The target is 60S ribosomal protein L27 from flowering plants (Mesangiospermae): MVKFLKQNKAVVVLQGRFAGRKAVIVRSFDDGTRDRPYGHCLVAGIAKYPKKVIRKDSAKKTAKKSRVKAFIKLVNYNHLMPTRYTLDVDLKDVVTVDALQSRDKKVTAAKETKARFEERFKTGKNRWFFTKLRF

The starting design is an 85-residue minibinder: HDDEDDEEDEKEFAKALKKLKKLYRKARKKLDEKLKKVKKKDKDRRESLEELKEIIEWIEEEIDEFDFEDAKYFVKAFKKLLKLL

Folding the sequences together gives this model.
Amino acid sequence: MVKFLKQNKAVVVLQGRFAGRKAVIVRSFDDGTRDRPYGHCLVAGIAKYPKKVIRKDSAKKTAKKSRVKAFIKLVNYNHLMPTRYTLDVDLKDVVTVDALQSRDKKVTAAKETKARFEERFKTGKNRWFFTKLRF
Amino acid sequence: HDDEDDEEDEKEFAKALKKLKKLYRKARKKLDEKLKKVKKKDKDRRESLEELKEIIEWIEEEIDEFDFEDAKYFVKAFKKLLKLL
């Protein structure tokens, strides 16, 4: 059952504010927790996608187009669609359940997640993850 | 007792798989219809719909390996995916 929702699996969010957005599983809670007694995942995802960058773009224009906004959320298993892809951006030290306990921690974790996603996008790797799905 | 429970479980699993296959086919058909309507110049939309099709085709390749819990999970997931489509 949980074999499709492992750490580093790329998923599509199916419901809520971020429906249609791509995310990566940072941690899975197959048996749930006290507060959430059901299967759920800690995910980090793309709230705002970067734009296409072309060779002719200046360094300034490239930097502007490469901006990403991230979100961090606990998501019910039933609201995730797994994909065949994985994303090996290291987020375990930044994206934690503790980071969701206060506004300040959440803002800090999202800012660092944004930076790591932007760095990965600039390498050209994992292009499908940084491409918005248009339903 | 136990034989009746096993037979009922097998019927429920078969129902879930049948429903999942119907939902998959509906999603695939809807994606194919959308792809026919995409303008030739709109490569981004075409790529996006083809990516969605790849996602559901990958899941369909795995259906023969699903247990009952997998089938129930994906029935719910496909229902939600269809609402996005």
């Amino acid at each position: 059952m949980v074999k499709f929702l492992k750490q580093n699996k790329a998923v599509v969010v199916l419901q809520g504010r971020f429906a249609g957005r791509k995310a990566v599983i940072v941690r899975s809670f197959d048996d749930g927790t006290r507060d959430r007694p059901y299967g759920h995942c800690l995910v980090a995802g793309i709230a705002k996608y970067p734009k296409k960058v072309i060779r002719k773009d200046s360094a300034k224009k490239t930097a502007k187009k490469s901006r990403v906004k991230a979100f961090i959320k606990l998501v019910n298993y039933n609201h995730l669609m797994p994909t065949r892809y994985t994303l090996d951006v290291d987020l375990k030290d930044v994206v934690t359940v503790d980071a969701l306990q206060s506004r300040d921690k959440k803002v800090t974790a999202a800012k660092e997640t944004k930076a790591r996603f932007e760095e990965r996008f600039k390498t050209g790797k994992n292009r499908w993850f940084f491409t918005k799905l248009r339903f | 007792h136990d034989d009746e429970d096993d037979e009922e479980d097998e019927k429920e699993f078969a129902k879930a798989l049948k429903k999942l296959k119907k939902l998959y086919r509906k999603a695939r058909k809807k994606l194919d219809e959308k792809l026919k309507k995409v303008k030739k110049k709109d490569k981004d939309r075409r790529e996006s719909l083809e990516e969605l099709k790849e996602i559901i085709e990958w899941i369909e390749e795995e259906i023969d390996e699903f247990d009952f819990e997998d089938a129930k999970y994906f029935v719910k997931a496909f229902k939600k995916l269809l609402k996005l489509l």

The site centres on a hydrophobic surface formed by target Phe4, Leu14, Met81 and Pro82, which continues to target Leu133 and Phe135. The binder covers it with helices 2 and 3. Around the edge, target Lys3, Lys22, Lys52, Arg84 and Arg134 form salt bridges with acidic binder residues.

The structures and binding effects here may be plausible, but all are computed rather than measured. Each candidate is made from the best design so far and compared with it. Residues belong to the binder unless marked as the target's.

### Candidate 1: Lys80Leu

For the Lys80Leu variant, predicted affinity rises relative to the starting design. Lys80, on helix 3, lies against target Leu14, Asn78 and His79. Leucine keeps target Leu14 and His79 and trades target Asn78 for Gln15. It probably suits this spot because it covers a hydrophobic neighbour without bringing a charge along. The mutation is carried forward.

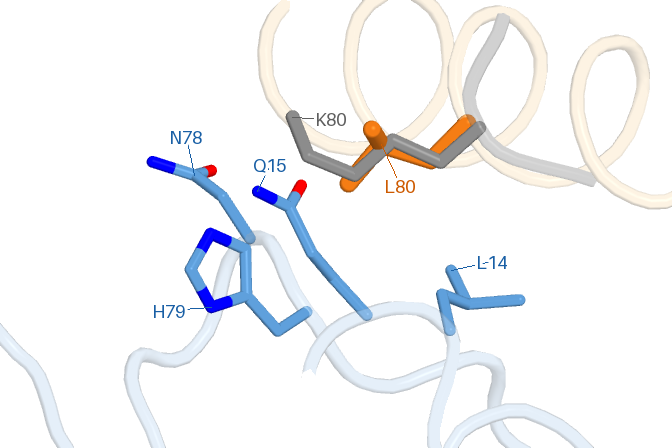
Lys80Leu, with the old side chain in gray, the new one in orange, and target Leu14, Gln15, Asn78 and His79 in blue. Dashes in these pictures mark polar contacts in a single prediction; the text goes by what most predictions agree on, which may be fewer bonds.

### Candidate 2: Ala77Phe

With Ala77Phe in place, modelled binding is far weaker than for the best design so far. Ala77, on helix 3, only grazes target Leu14, Asn78, Leu80 and Met81. The ring presses against target Leu14, Met81 and Pro82, while Glu51 loses its contacts with target Lys22 and Leu133. The likely trouble is that so much bulk shifts the way the binder sits.

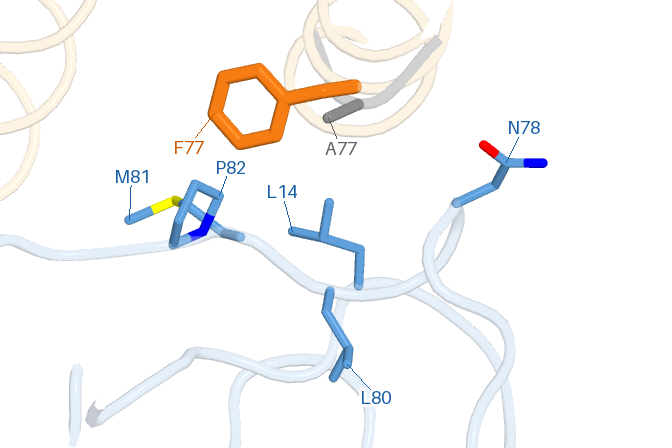
Ala77Phe beside target Leu14, Asn78, Leu80, Met81 and Pro82.

### Candidate 3: Ile59Thr

Relative to the best design so far, Ile59Thr is predicted to leave complex formation about unaffected. Ile59, on helix 2, rests on target Met81, which the smaller, more polar threonine hardly reaches. That contact appears dispensable, perhaps because Phe74, Phe78 and Leu81 also cover the methionine. Isoleucine stays.

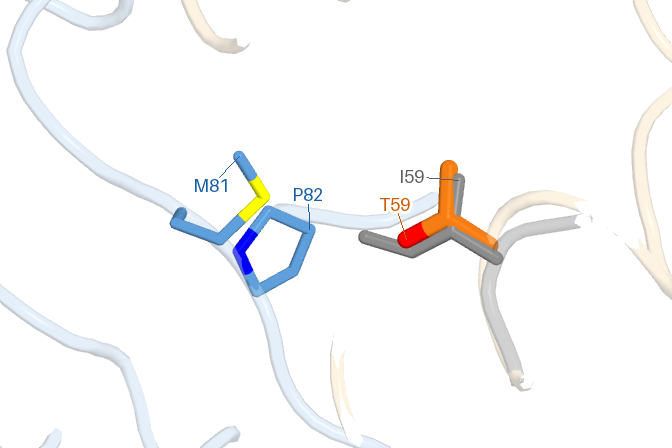
Ile59Thr with target Met81 and Pro82.

### Candidate 4: Phe74His

Phe74His is predicted to be strongly affinity-lowering. Phe74, on helix 3, sits among target Phe4, Met81 and Pro82. The variant cannot be placed reliably on the target, so its contacts are unknown. A reasonable guess is that a smaller, polar ring is a poor match for this hydrophobic patch.

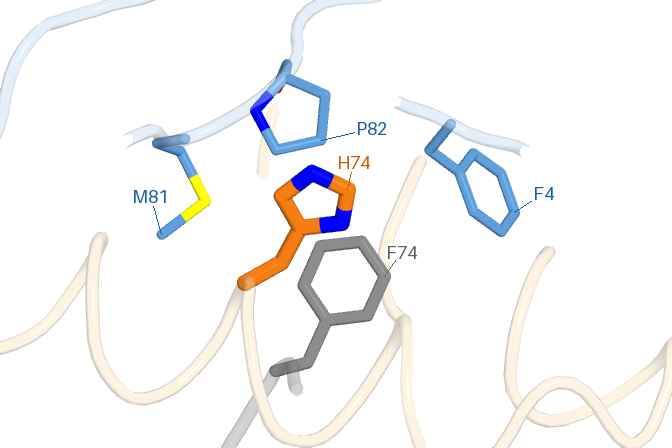
Phe74His, with the variant laid onto the earlier design's pose, beside target Phe4, Met81 and Pro82.

### Candidate 5: Ile55His and Tyr73Lys

Together, Ile55His and Tyr73Lys are expected to make a poorer binder than the best design so far. On helix 2, His55 keeps isoleucine's contact with target Thr83 and adds target Tyr85 and Trp128. On helix 3, Lys73 still hydrogen-bonds to the target backbone, but gives up tyrosine's packing against target Val2, Leu5 and Pro82. Either that loss or the cost of burying a polar histidine could be responsible.

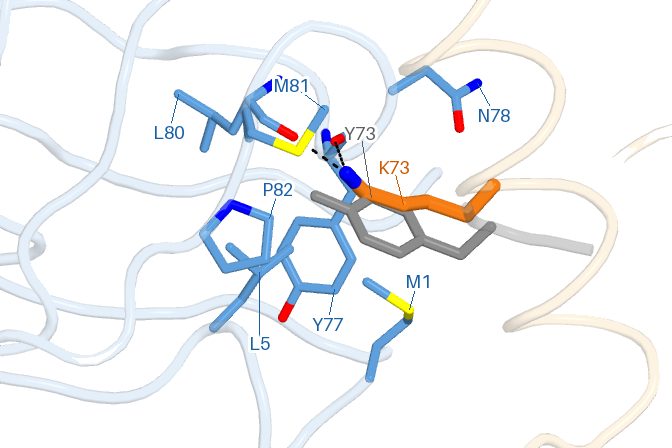
Tyr73Lys among target Met1, Leu5, Tyr77, Asn78, Leu80, Met81 and Pro82.

### Candidate 6: Glu54Gln

The binder bearing Glu54Gln is predicted to stick about as well as the best design so far. Glu54, on helix 2, forms a salt bridge with target Arg84, and glutamine replaces it with a hydrogen bond. A neutral polar partner seems sufficient here. The mutation is not kept.

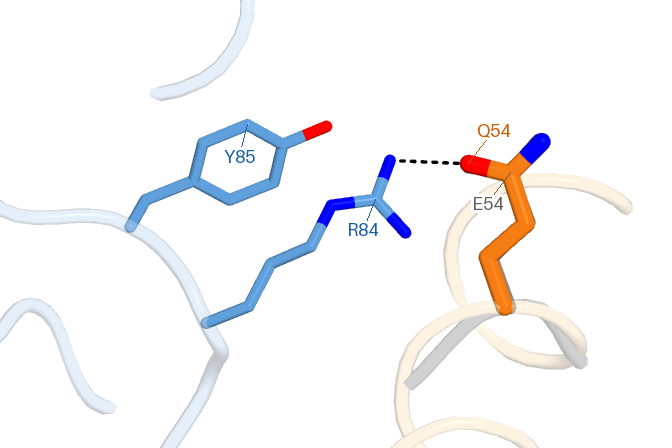
Glu54Gln with target Arg84 and Tyr85.

### Candidate 7: Glu65Lys

For the Glu65Lys variant, computed affinity stays roughly level. This helix 2 position hydrogen-bonds to target Lys3 through its own backbone, both before and after the change. That may be why even a charge reversal matters so little. Glu65 remains.

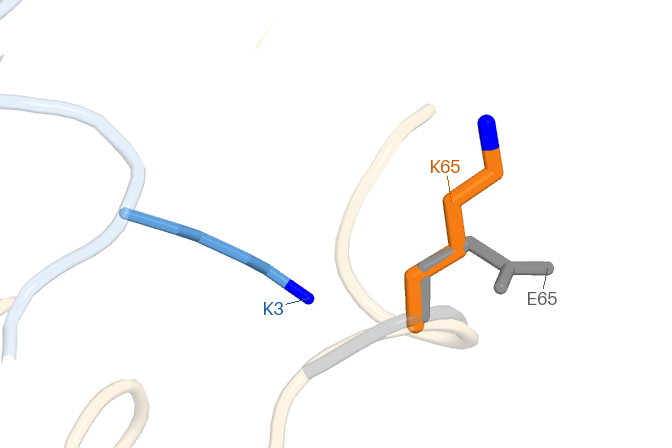
Glu65Lys next to target Lys3.

### Candidate 8: Ser48Glu, Phe78Ile and Leu84Lys

With Ser48Glu, Phe78Ile and Leu84Lys in place, predicted binding is weaker than for the best design so far. On helix 2, Glu48 gains a salt bridge with target Arg134 but loses serine's hydrogen bonds to the backbone of target Lys132 and Arg134. On helix 3, Ile78 no longer reaches target Met81, and Lys84 keeps target Phe135 but loses target Leu14. The new ion pair apparently fails to offset these losses, though no single mutation can be blamed.

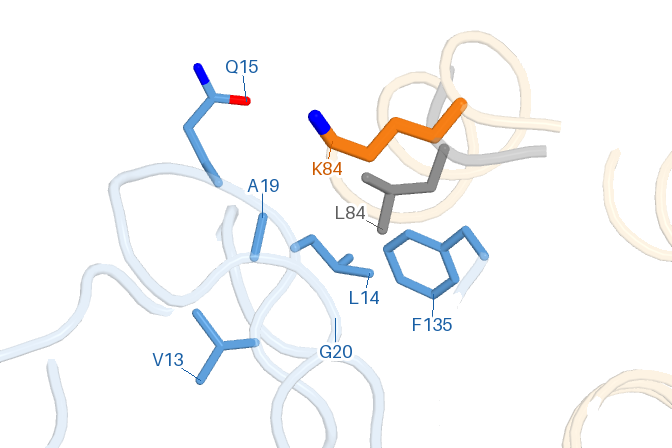
Leu84Lys near target Val13, Leu14, Gln15, Ala19, Gly20 and Phe135.

### Candidate 9: Ile55Leu, Leu80Phe and Leu84Ile

Combining Ile55Leu, Leu80Phe and Leu84Ile seems to leave modelled complex formation about unchanged. All three positions keep their partners, while Leu55 adds target Met81 and Phe80 adds target Asn78. These hydrophobic swaps look tolerable as a set, but the extra contacts bring no evident gain, and none is carried forward.

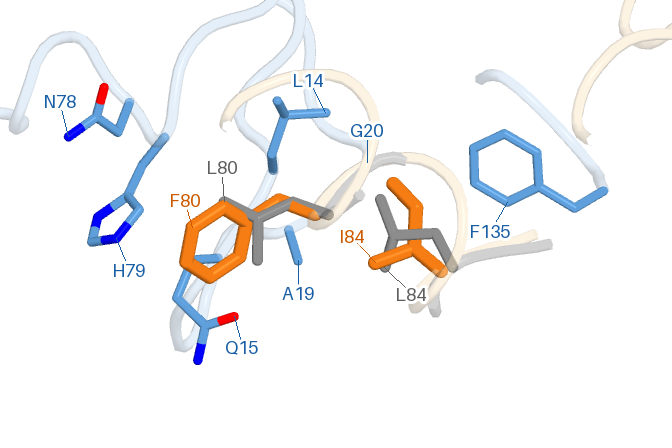
Leu80Phe and Leu84Ile with target Leu14, Gln15, Asn78, His79 and Phe135.

### Candidate 10: Phe74Ala, Lys76Val and Leu80Ala

The variant with Phe74Ala, Lys76Val and Leu80Ala is predicted to be affinity-lowering. Along helix 3, Ala74 loses the ring's hold on target Phe4, Met81 and Pro82, Val76 touches target Asn78 as lysine did, and Ala80 retains only target Leu14. Reduced hydrophobic coverage is the likely cost. That fits the Phe74His result, although position 74 is not isolated here.

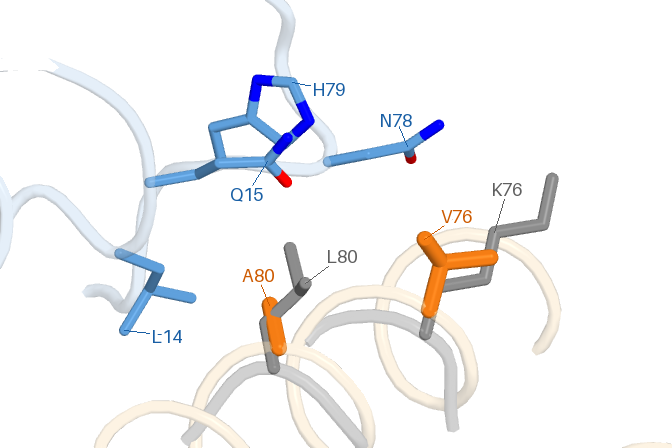
Leu80Ala and Lys76Val beside target Leu14, Gln15, Asn78 and His79.

### Candidate 11: Glu69Ala, Phe74His and Leu85Trp

Glu69Ala, Phe74His and Leu85Trp are expected to make a much poorer binder than the best design so far. Position 69, on helix 3, only brushes the target's N-terminus either way, and the terminal Trp85 makes fuller contact with target Phe135 than leucine did. His74 keeps target Pro82 but loses target Phe4 and Met81. Since Phe74His was very damaging alone, it is the main suspect.

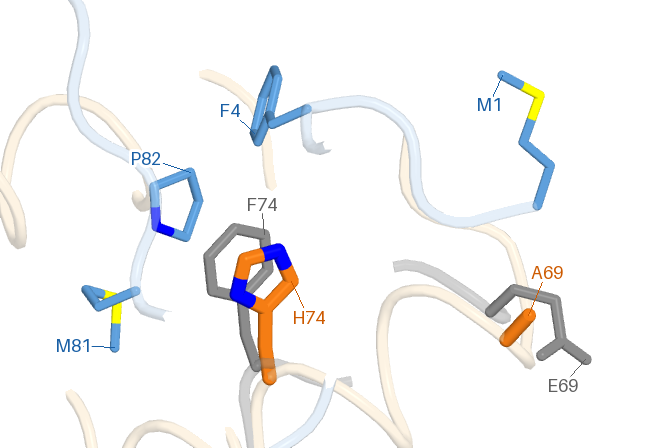
Phe74His and Glu69Ala with target Met1, Phe4, Met81 and Pro82.

### Candidate 12: Glu69Ala

The binder bearing only Glu69Ala is modelled to stick about as well as the best design so far. Neither glutamate nor alanine does more than graze target Met1, so there seems little to lose. This supports looking to the other mutations to explain candidate 11. The best design so far still carries only Lys80Leu.

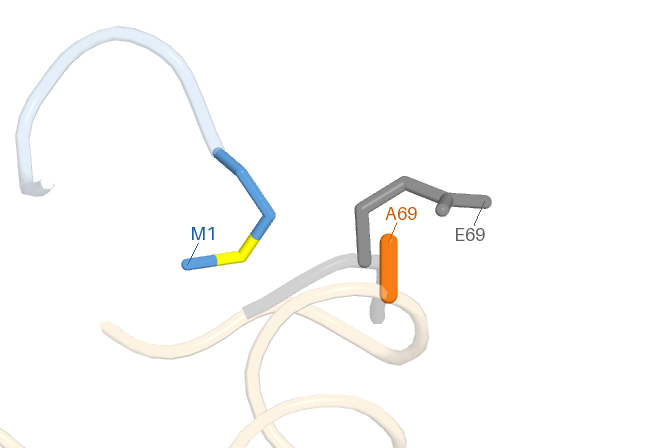
Glu69Ala next to target Met1.

### Candidate 13: Arg45Tyr and Tyr73His

For the variant with Arg45Tyr and Tyr73His, predicted affinity rises. Arg45, on helix 2, holds a positive charge close to target Arg134. Tyrosine removes that charge, preserves the packing and the hydrogen bond to the backbone of target Phe135, and also lies against that phenylalanine.

His73 gives up several of tyrosine's hydrophobic contacts, but keeps the hydrogen bond to the backbone of target Leu80 and adds others to target Asn78 and the backbone of target Tyr77. Reduced repulsion, new hydrogen bonds or both may explain the gain. Both mutations are carried forward.

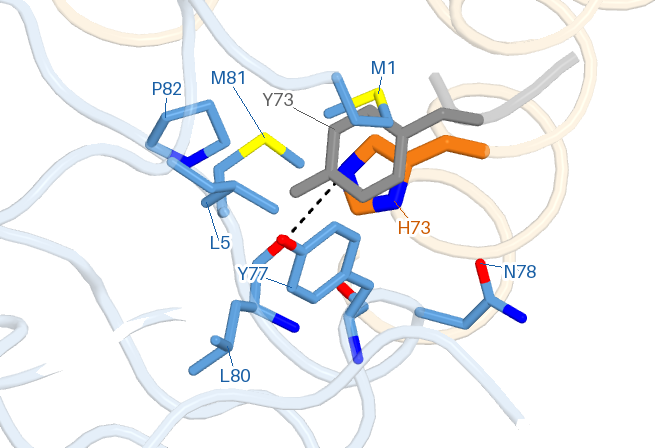
Tyr73His among target Met1, Leu5, Tyr77, Asn78, Leu80, Met81 and Pro82.

### Candidate 14: Leu49Lys and Leu80Phe

With Leu49Lys and Leu80Phe in place, computed binding is weaker than for the best design so far. Leu49, on helix 2, hardly meets the target, whereas lysine hydrogen-bonds to the backbone of target Arg134 and Phe135 and rests against the latter. Phe80 keeps leucine's partners. Meanwhile, Tyr45 loses its packing against target Phe135, and Asp44 its salt bridge with target Lys52. Lysine may be disturbing its neighbours, given that Phe80 was tolerated in candidate 9, but the contacts do not settle it.

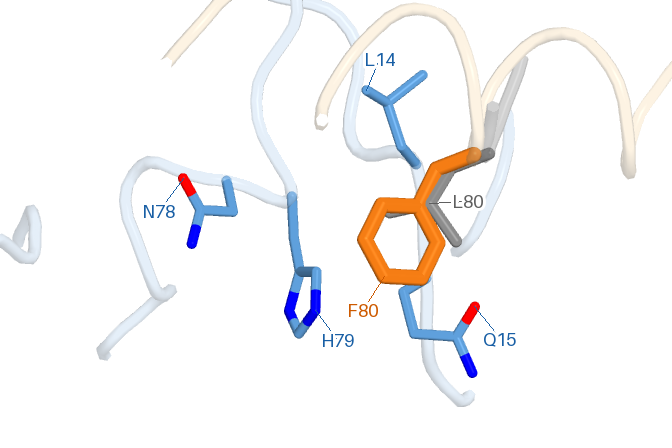
Leu80Phe with target Leu14, Gln15, Asn78 and His79.

### Candidate 15: Glu69Met, Asp70Phe and Leu84Glu

Relative to the best design so far, Glu69Met, Asp70Phe and Leu84Glu are predicted to strongly disfavor complex formation. Met69 remains peripheral. Phe70, on helix 3, adds target Leu5 but loses aspartate's hydrogen bond to the backbone of target Met1. Glu84 loses target Leu14, as Lys84 did, and both Lys34 and Tyr45 lose hydrogen bonds to target Phe135. Charge may be unwelcome at position 84, though the other mutations could contribute.

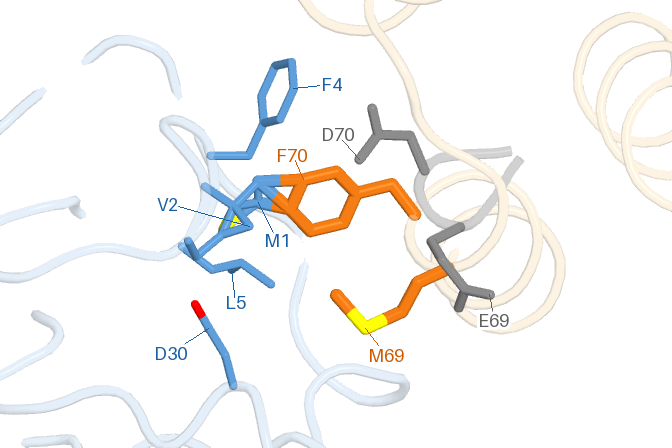
Asp70Phe and Glu69Met near target Met1, Val2, Phe4, Leu5 and Asp30.

### Candidate 16: Asp5Leu, Glu62Gln and Ala77Thr

The variant with Asp5Leu, Glu62Gln and Ala77Thr is predicted to be affinity-enhancing. Position 5, on helix 1, has no lasting contact with the target in either form, and Gln62, on helix 2, leans on target Phe4 as glutamate did. Thr77 settles against target Leu14 and Asn78, which alanine only grazed. Threonine may fill a space too small for phenylalanine, but the gain belongs to the set, and all three are kept.

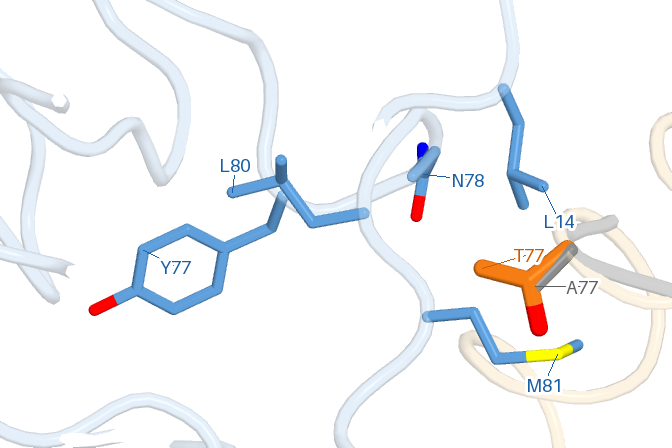
Ala77Thr beside target Leu14, Tyr77, Asn78, Leu80 and Met81.

### What this target wants

The best design overall is candidate 16, which carries Asp5Leu, Arg45Tyr, Glu62Gln, Tyr73His, Ala77Thr and Lys80Leu. It is predicted to bind far better than the starting design, and its interface is modelled with confidence.

Its sequence is: HDDELDEEDEKEFAKALKKLKKLYRKARKKLDEKLKKVKKKDKDYRESLEELKEIIEWIEEQIDEFDFEDAKHFVKTFKLLLKLL

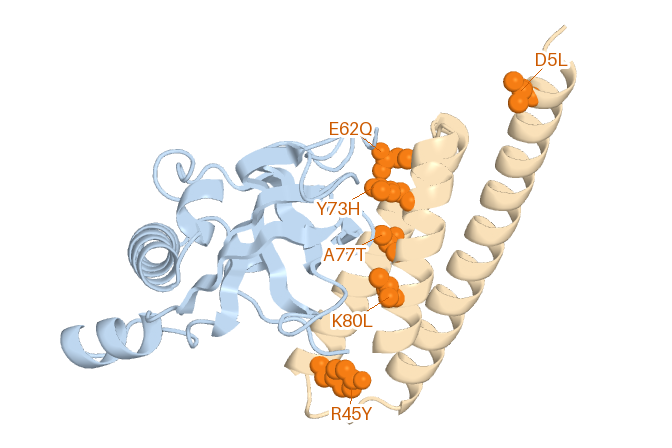
The whole final complex, with the target in pale blue, the binder in pale orange and the side chains that differ from the start as orange spheres.

The predictions favor a largely hydrophobic face on helix 3. The clearest cases are phenylalanine at 74, against target Phe4 and Pro82, and leucine over lysine at 80, against target Leu14. Phe78, Leu81 and Leu84 extend that face across target Met81 and Phe135. On helix 2, Leu52 and Trp58 add packing, though neither was varied.

Other preferences come only from combinations: an uncharged aromatic at 45 beside target Arg134, a hydrogen-bonding histidine at 73, and a compact threonine at 77. Acidic residues complement the target's basic rim, although the charges at 54, 65 and 69 each seem dispensable.

The predictions argue against a bulky ring at 77 and histidine at 74. More tentatively, they disfavor charge at 84 and trimming both 74 and 80 to alanine.